Editing a nanobody against dihydrofolate reductase

A glutamine on a loop of dihydrofolate reductase from Bacteroidia lies against the third binding loop, CDR3, of a designed nanobody and hydrogen bonds to its backbone. Around it, this target offers aspartates, exposed backbone and a cluster of hydrophobic side chains. Every structure and binding outcome described here is computed rather than measured.

The target sequence is: MHISIIVVIDKKGGIGFSGDQLAYISGDLKRFKQLTTGHPIVMGRKTYESLPNGALPNRRNIVLTRNPQLTCNGCEMARTIEDVLDKCRKEQELFVIGGGEVYDIFMPVATRIYFTHIHHKFDDVDTWFPEIKRDDWNSVMMEGPFTDPKTNLQFSYETVERK

The starting nanobody is: EVQLVESGGGLVQPGGSLRLSCAASGFTFSGATMSWVRQAPGKGLEWVATIFRGVDATDYVDSVKGRFTISRDNAKKSLYLQMNSLRAEDTAVYYCAKDRQTLPMVYIAYRGQGTLVTVSS

This is the structural model for those sequences.
């Protein structure tokens, strides 16, 4: 099973501010759906609570939290990374979709990262992606640079796999 | 708590101009993507314009391009909509809105009470 992190990241490793992603990229929703549909996704409580319509359709939603009072419609609750991995033991790929604490928890076991690299440094950032040792990872796909037609932000896609 | 208070609406003749304002509080204004939406009598909400966080970029619905300008003043925590060359079809209640972006999903999470714009001879 691949344990895959999917993340949008700026030039300084920033991923969020006040619960929002840093950048709007018009095509990113389509790419996110293409990668994750038919696969389980795991997220933290804050990410789940910020979804406008709750659990994402056409994929198994897992919420990782130690809070016993959290309930969700259309999702599965897990308290530990071991719970998540056990729930997914028959799956081909598990997607780790955030936030920052969940990225930290899964980084030691992640086998793949799908980056969207935003070629911009945002001033307002309060959440960062964990540092990685690039020597431990192979870059297996690069696409771009592209320019978003609405924001004029440049961005690229990169997939890395653990050696 | 997020608060958005719109002002600047009124009665105006076709071809006229108005400037709408929105006073914002309860969040870091400079870090937010902000929008204007409107609701014409008997119709649903229509998105009008967006100003994106952290970049020098704006977007507009086609029917207002070239006539409306969205802007912001981060120091005053204020959002503006300059409306020129107004038409009867611009008659609506205009709402200031704070967007959210969770994952790749963008949606309007908060809006104010609105300000009425009437374009009539």
């Amino acid at each position: 099973m691949h344990i895959s992190i999917i993340v949008v990241i700026d030039k300084k490793g920033g991923i969020g501010f006040s619960g929002d992603q840093l950048a709007y990229i018009s095509g990113d929703l389509k790419r996110f759906k293409q990668l994750t549909t038919g696969h389980p996704i795991v997220m933290g409580r804050k990410t789940y609570e910020s979804l406008p319509n709750g659990a994402l359709p056409n994929r198994r939603n897992i919420v990782l939290t130690r809070n016993p009072q959290l309930t969700c419609n259309g999702c599965e609750m897990a308290r530990t990374i071991e719970d998540v991995l056990d729930k997914c033991r028959k799956e081909q790929e598990l997607f780790v979709i955030g936030g920052g604490e969940v990225y930290d928890i899964f980084m030691p076991v992640a086998t793949r990262i799908y980056f969207t690299h935003i070629h911009h440094k945002f001033d307002d950032v309060d959440t960062w992606f964990p540092e990685i040792k690039r020597d431990d990872w192979n870059s297996v796909m690069m696409e771009g640079p592209f320019t978003d037609p609405k924001t004029n932000l440049q961005f690229s896609y990169e997939t890395v796999e653990r050696k | 708590e997020v608060q958005l208070v719109e002002s600047g609406g009124g009665l105006v003749q076709p071809g006229g101009s108005l400037r709408l304002s929105c006073a914002a509080s309860g969040f870091t204004f400079s870090g937010a993507t902000m929008s204007w939406v409107r609701q014409a009598p008997g119709k649903g909400l229509e998105w009008v314009a967006t100003i994106f966080r952290g970049v020098d970029a704006t977007d507009y619905v086609d029917s207002v391009k070239g006539r409306f300008t969205i802007s912001r003043d981060n120091a005053k925590k204020s959002l503006y909509l300059q409306m020129n060359s107004l038409r009867a079809e611009d008659t609506a209640v205009y709402y200031c809105a704070k967007d959210r972006q969770t994952l790749p999903m963008v949606y309007i999470a908060y809006r104010g009470q609105g300000t009425l714009v009437t374009v009539s001879s």

Residues are numbered sequentially along each chain, without an antibody numbering scheme. Every edit is in the binder, and each mutant is built from and compared with the current lead, which at first is the starting nanobody.

The first mutant combines F52Y and L103S. F52 in CDR2 rests against the target's Y24, K150 and T151. L103 in CDR3 touches the target's T47, L51 and I97, and its backbone hydrogen bonds to the glutamine, Q21. Predicted affinity for this variant drops sharply, and no reliable bound structure emerges. Serine may be too small and polar for the leucine's surroundings, but its effect cannot be separated from the tyrosine's.

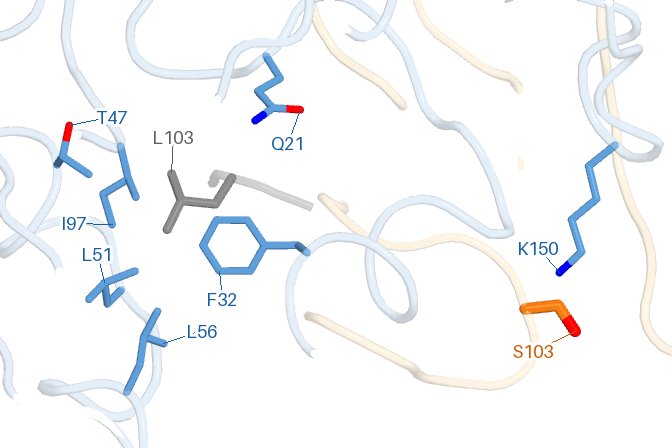
L103S is overlaid on the current lead's pose near target Q21, F32, L51 and I97, with the old side chain gray, the new one orange and target residues blue. Each close-up shows one of several predicted models, with close polar atoms joined by dashes; the description keeps to bonds found in a majority of the models.

The next mutant carries S30R and M105V. S30 in CDR1 hydrogen bonds to the target's D124, while M105 in CDR3 lies against the target's P52 and L56. Swapping in both is expected to leave the nanobody about as good a binder as before. R30 forms a salt bridge with D124, and V105 keeps P52 but no longer reaches L56. Among other shifts, the binder's L103 trades packing against target T47 and I97 for Q21 and F32. Gains and losses may cancel, and neither edit is kept.

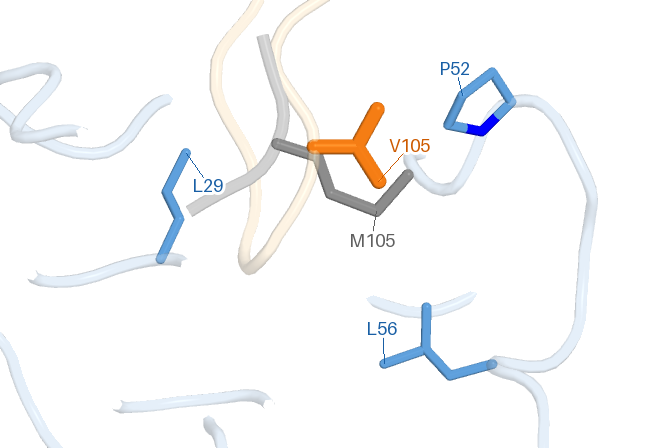
M105V is shown beside target L29, P52 and L56.

R53N and R100S replace two arginines. R53 in CDR2 leans on the target's L22 and hydrogen bonds to the backbone of L22 and D124. R100 in CDR3 forms a salt bridge with the target's D20 and bonds to the backbone of its G19. This form is predicted to grip the target far less tightly, and its placement is uncertain. The shorter, neutral side chains probably lack the reach or charge for those contacts.

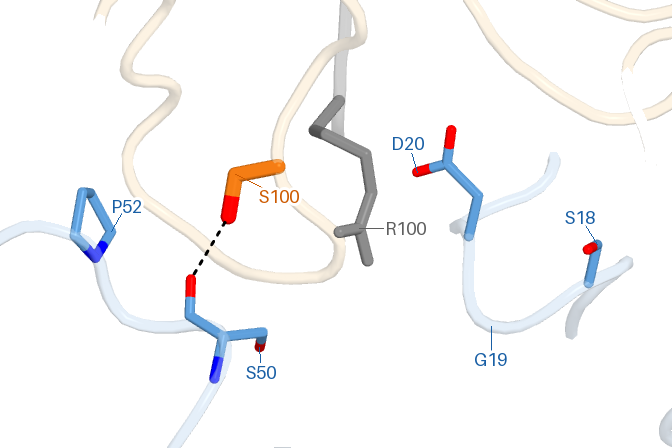
R100S is shown with target S18, G19 and D20.

G54N adds a side chain to a CDR2 glycine whose backbone hydrogen bonds to the target's H120. Predicted affinity falls steeply, leaving no dependable complex to inspect. Glycine fits tight spaces and allows unusual backbone angles, and either property could matter here.

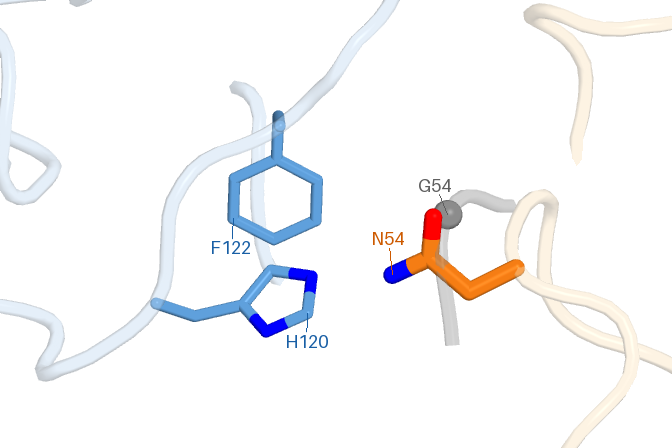
G54N is overlaid on the current lead's pose beside target H120 and F122.

Q101G removes a CDR3 side chain that lies on the target's Q21 and hydrogen bonds to the backbone of its A23. The main chain of Q101 also bonds to target D20 and Q21. Swapping in glycine is expected to leave a much weaker binder, with no trustworthy binding geometry. Glycine could in principle keep the main-chain bonds, so the likely cost is lost packing or a looser loop.

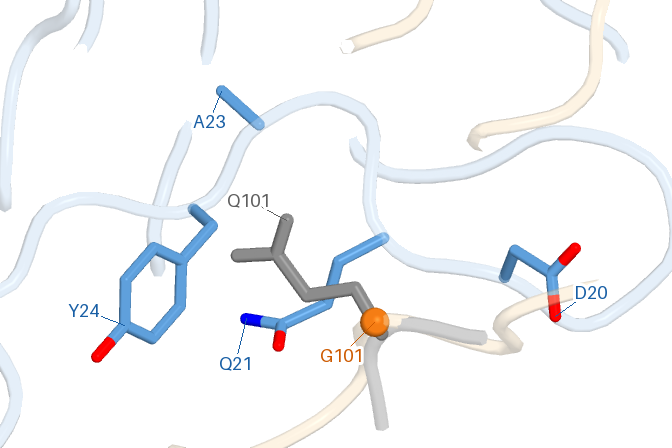
Q101G is shown with target D20, Q21, A23 and Y24.

F52Y now comes alone, adding a hydroxyl to the ring that sits among the target's Y24, K150 and T151. The F52Y form is predicted to grip far less tightly and cannot be placed with confidence. The hydroxyl may lack room or a polar partner. This edit suffices for a loss like the first mutant's, so the effect of L103S remains unknown.

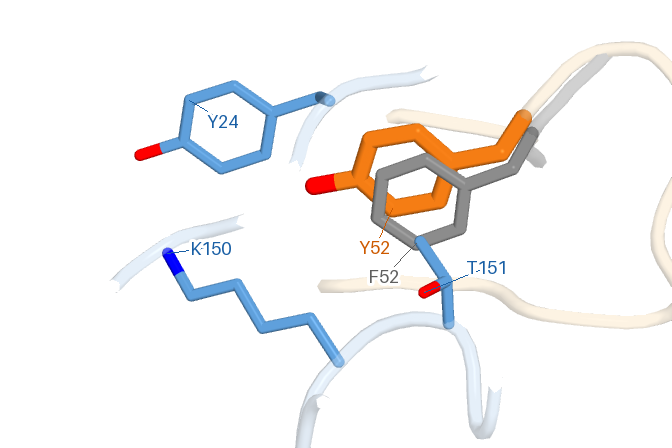
F52Y is shown among target Y24, K150 and T151.

G31W puts tryptophan at a CDR1 glycine that only grazes the target's F17 and D124. Predicted affinity goes down a long way, and no convincing complex results. A lightly touching glycine does not guarantee spare room, and the large ring may crowd this edge of the interface.

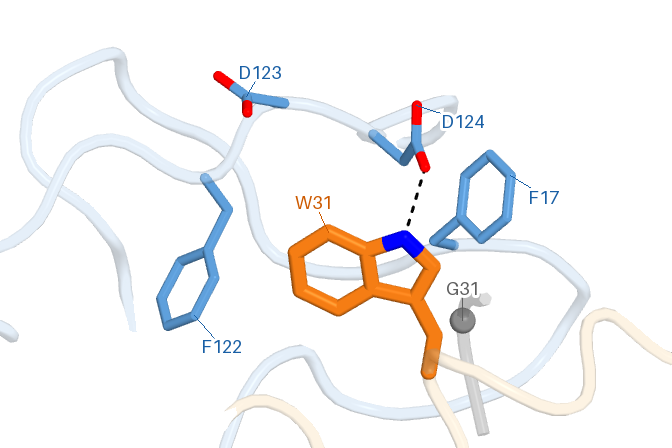
G31W is shown near target F17, F122, D123 and D124.

R53V and R100M put hydrophobic residues in place of the arginines that reach the target's L22 and D124 backbone and its D20 side chain. Swapping in this pair is expected to weaken binding greatly. There is no reliable structure to read, but neither new side chain can donate a hydrogen bond or form a salt bridge, which plausibly explains the loss.

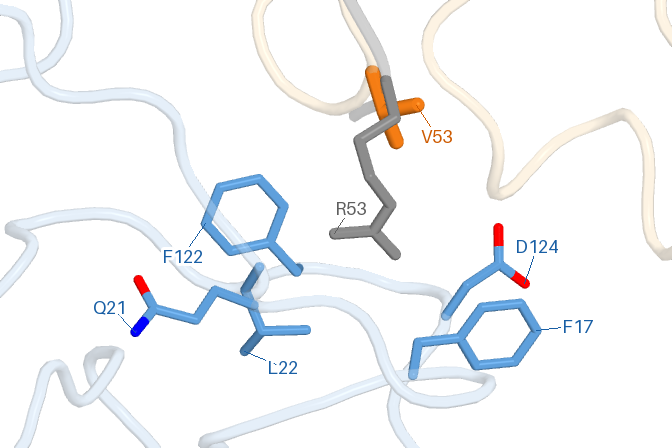
R53V is overlaid on the current lead's pose near target F17, L22 and D124.

G31E and G54D make two glycines acidic, the first near the target's F17 and D124, the second bonded to its H120. This form is predicted to hold the target much less tightly, and its bound position is unresolved. Repulsion between E31 and target D124 is possible, though crowding would also fit, since each position has already fared badly with a neutral replacement.

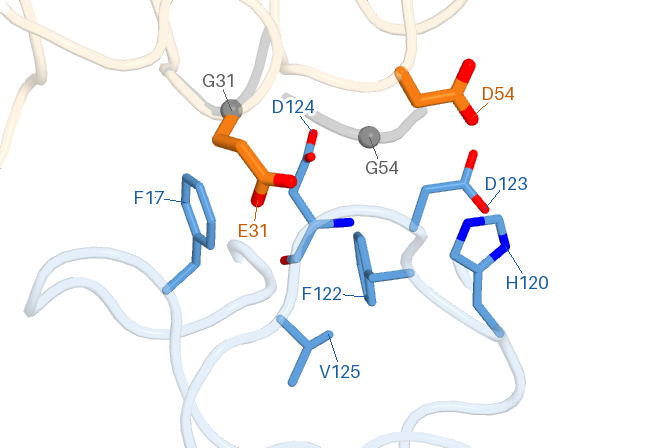
G31E and G54D are overlaid on the current lead's pose near target F17, H120, F122 and D124.

R53Q and V55Y both alter CDR2, where R53 bonds to the target's backbone and V55 nestles against the target's H120, F122 and L153. Predicted affinity drops heavily, without a credible bound arrangement. Glutamine is shorter than arginine and uncharged, while tyrosine may overfill the valine's space, and either could be responsible.

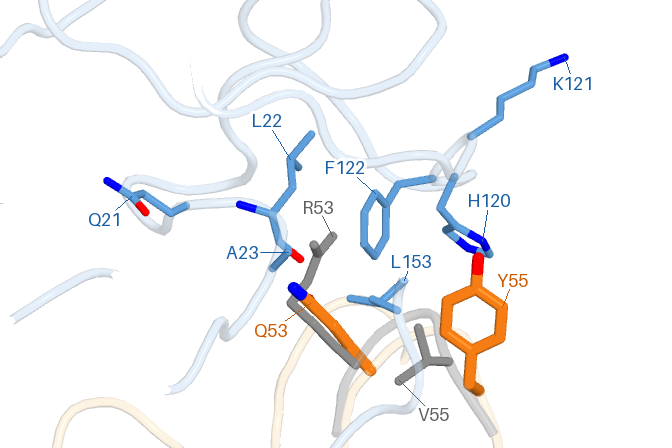
R53Q and V55Y are overlaid on the current lead's pose near target L22, H120, F122 and L153.

D99M and Q101I come together in CDR3. D99 only brushes the target's D20, and Q101 runs along target D20, Q21 and A23. Swapping in these edits is expected to make the nanobody a stronger binder. I101 keeps the main-chain bonds and the packing against Q21, gives up the hydrogen bond to A23, and now packs against target A23 and Y24. The binder's L103 gains target F32 and loses T47, while M99 still hardly meets D20. Together with Q101G, this suggests that position 101 benefits from a side chain that covers the target's surface. Removing a negative charge near D20 may also help, so neither edit takes sole credit. Both enter the current lead.

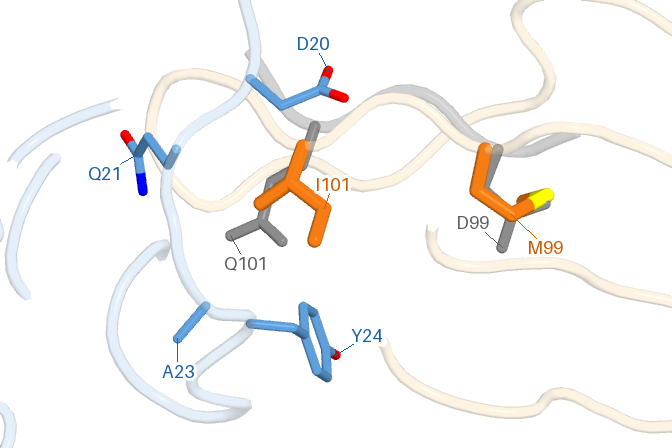
Q101I and D99M are shown with target D20, Q21, A23 and Y24.

P104G replaces a CDR3 proline that touches the target's helical residues D28, L29 and F32. The P104G form is predicted to grip the target far more tightly. G104 gives up that packing but makes a backbone hydrogen bond to target Q21, and the binder's M105 settles against L29. Proline has no amide hydrogen and restricts the backbone, so glycine probably lets the loop turn and bond to the glutamine. This mutant becomes the current lead.

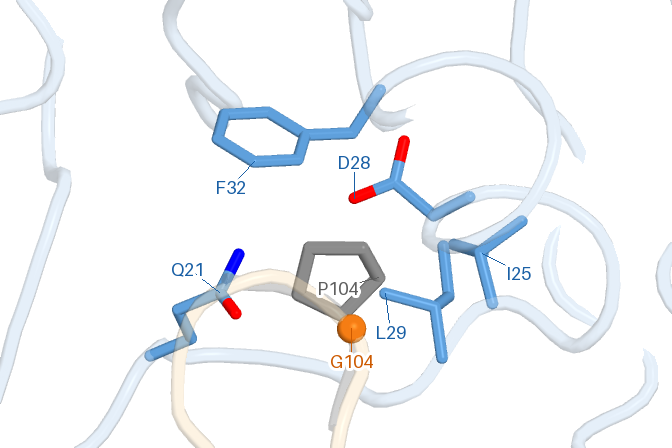
P104G is shown with target Q21, D28, L29 and F32.

G31K places lysine at the glycine that skims the target's F17 and D124. Predicted affinity goes down. K31 does touch both residues, but the binder's T28 loses F17, S30 loses its hydrogen bond to D124, and R53 shifts its packing from target L22 to F17. The added side chain seems to displace more useful contacts than it supplies.

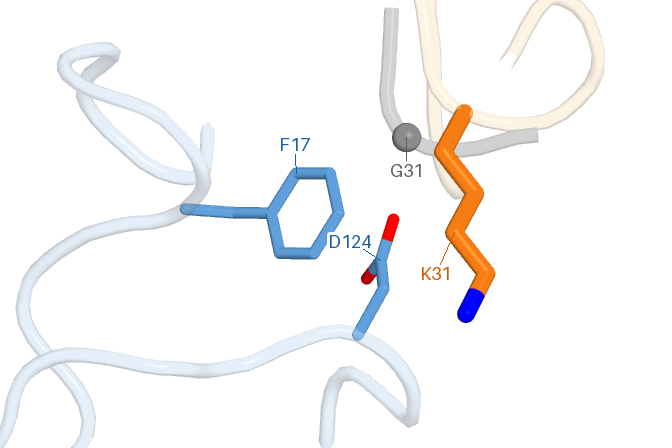
G31K is shown beside target F17 and D124.

G31R changes that same glycine, and comes with L103Y, at a leucine now lying against the target's F32, L51 and I97. Swapping in the pair is expected to leave a far weaker binder. R31 forms salt bridges with target D123 and D124. The new tyrosine hydrogen bonds to the backbone of target I6 and I97, and to the target's own Y103. Meanwhile, the binder's S30 loses its bond to D124, and V55 and I101 lose their packing against target F122 and Q21, respectively. The larger residues may gain their attractive contacts by disturbing the wider fit.

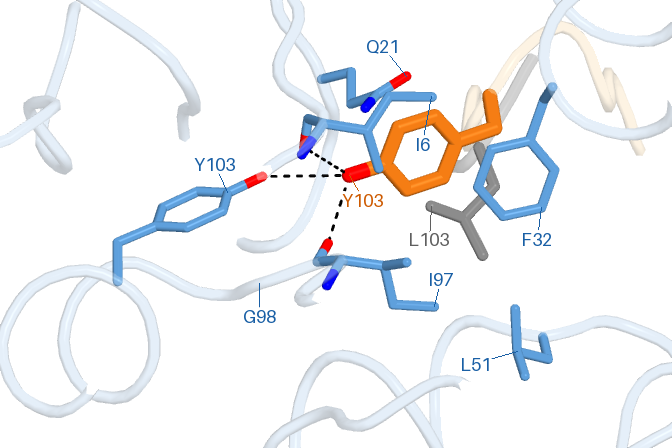
The binder's L103Y is shown with target I6, Q21, F32, I97 and Y103.

V106I and I108V are conservative CDR3 edits. V106 touches the target's Y24, and I108 has no lasting contact with the target. This form is predicted to grip more tightly. I106 still touches Y24 and V108 still has no steady partner, so the contacts do not explain the gain. Both edits pass into the current lead.

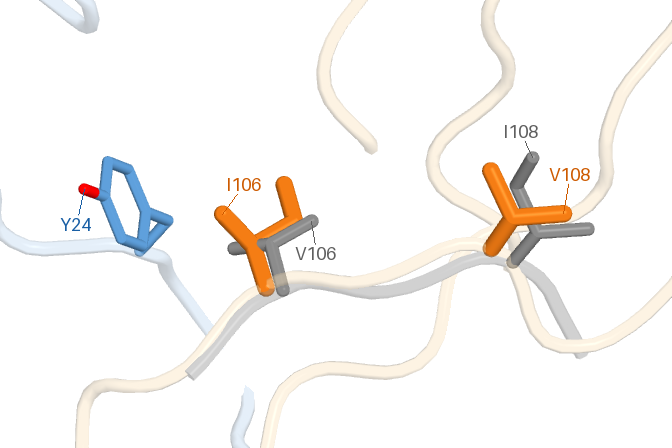
V106I and I108V are shown with target Y24.

I101T and T102L exchange the polarity of adjacent positions. I101 covers the target's Q21, A23 and Y24, while T102 touches and hydrogen bonds to the target's S50. Predicted affinity stays about the same. T101 keeps the main-chain bonds and the packing against Q21 and Y24 but loses A23, and L102 touches S50 without bonding to it. The lost contacts appear dispensable or offset, and the current lead is unchanged.

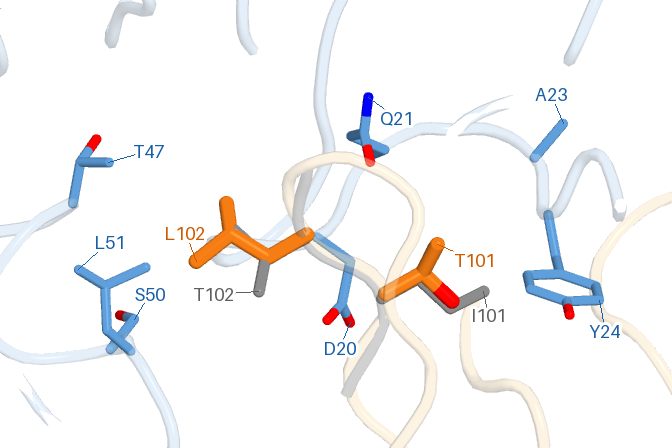
I101T and T102L are shown with target Q21, A23, Y24 and S50.

G31T and Y107I alter the glycine near the target's F17 and D124 and a CDR3 tyrosine that rests on target P52 and hydrogen bonds to the backbone of target S50. Swapping them in is expected to leave a much weaker binder. T31 touches F17 and D124, but the binder's S30 again loses its hydrogen bond. I107 keeps P52 and has no hydroxyl to offer S50. Either loss may contribute, and neither edit is kept.

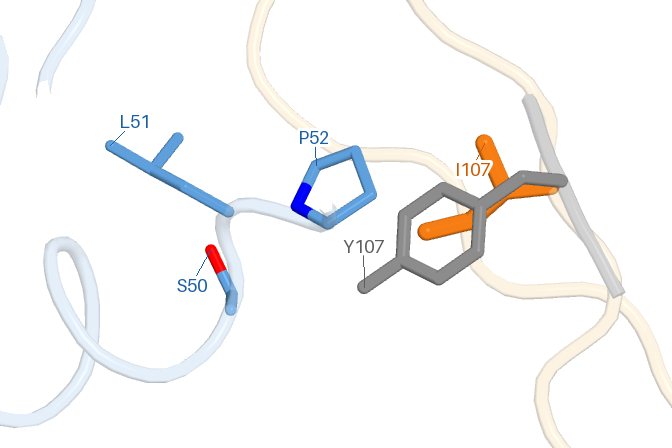
Y107I is shown beside target S50, L51 and P52.

The best design overall carries D99M, Q101I, P104G, V106I and I108V. It is predicted to bind far better than the starting nanobody, with a confidently modelled interface.

Its sequence is: EVQLVESGGGLVQPGGSLRLSCAASGFTFSGATMSWVRQAPGKGLEWVATIFRGVDATDYVDSVKGRFTISRDNAKKSLYLQMNSLRAEDTAVYYCAKMRITLGMIYVAYRGQGTLVTVSS

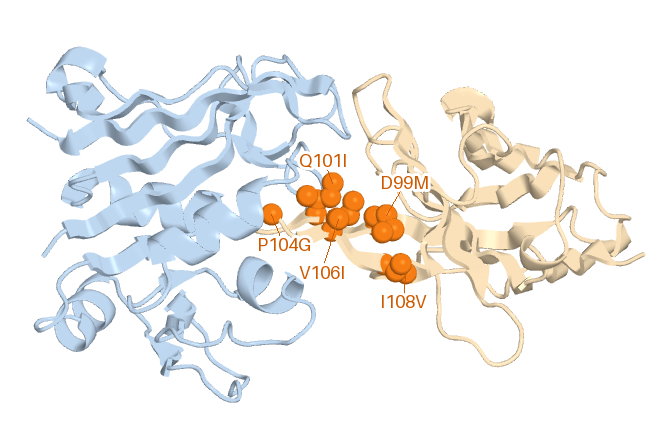
The final complex is shown with the target pale blue, the binder pale orange and the side chains that differ from the start as orange spheres.

The predictions favor a CDR3 whose backbone hydrogen bonds to the target's Q21 at binder positions 101, 103 and 104. Glycine in place of proline at 104 is the clearest single gain. Position 101 suits a branched side chain against target Q21 and Y24, with isoleucine favored alongside M99, threonine tolerated alongside L102, and glycine best avoided. In the best design, L103 meets target F32 and I97, M105 meets target L29 and P52, and I106, favored together with V108, meets target Y24. Positions 102 and 105 appear to allow some variation.

Elsewhere, the predictions favor keeping the binder's F52 without a hydroxyl and keeping glycine at 31 and 54. On the evidence of paired edits, they also favor R53 against the target's backbone, R100 beside target D20, a compact V55, leucine at 103 and Y107 reaching target S50. Added bulk at position 31 is the recurring thing to avoid: every mutant that has it is predicted to bind more weakly, even when the new side chain makes contacts of its own.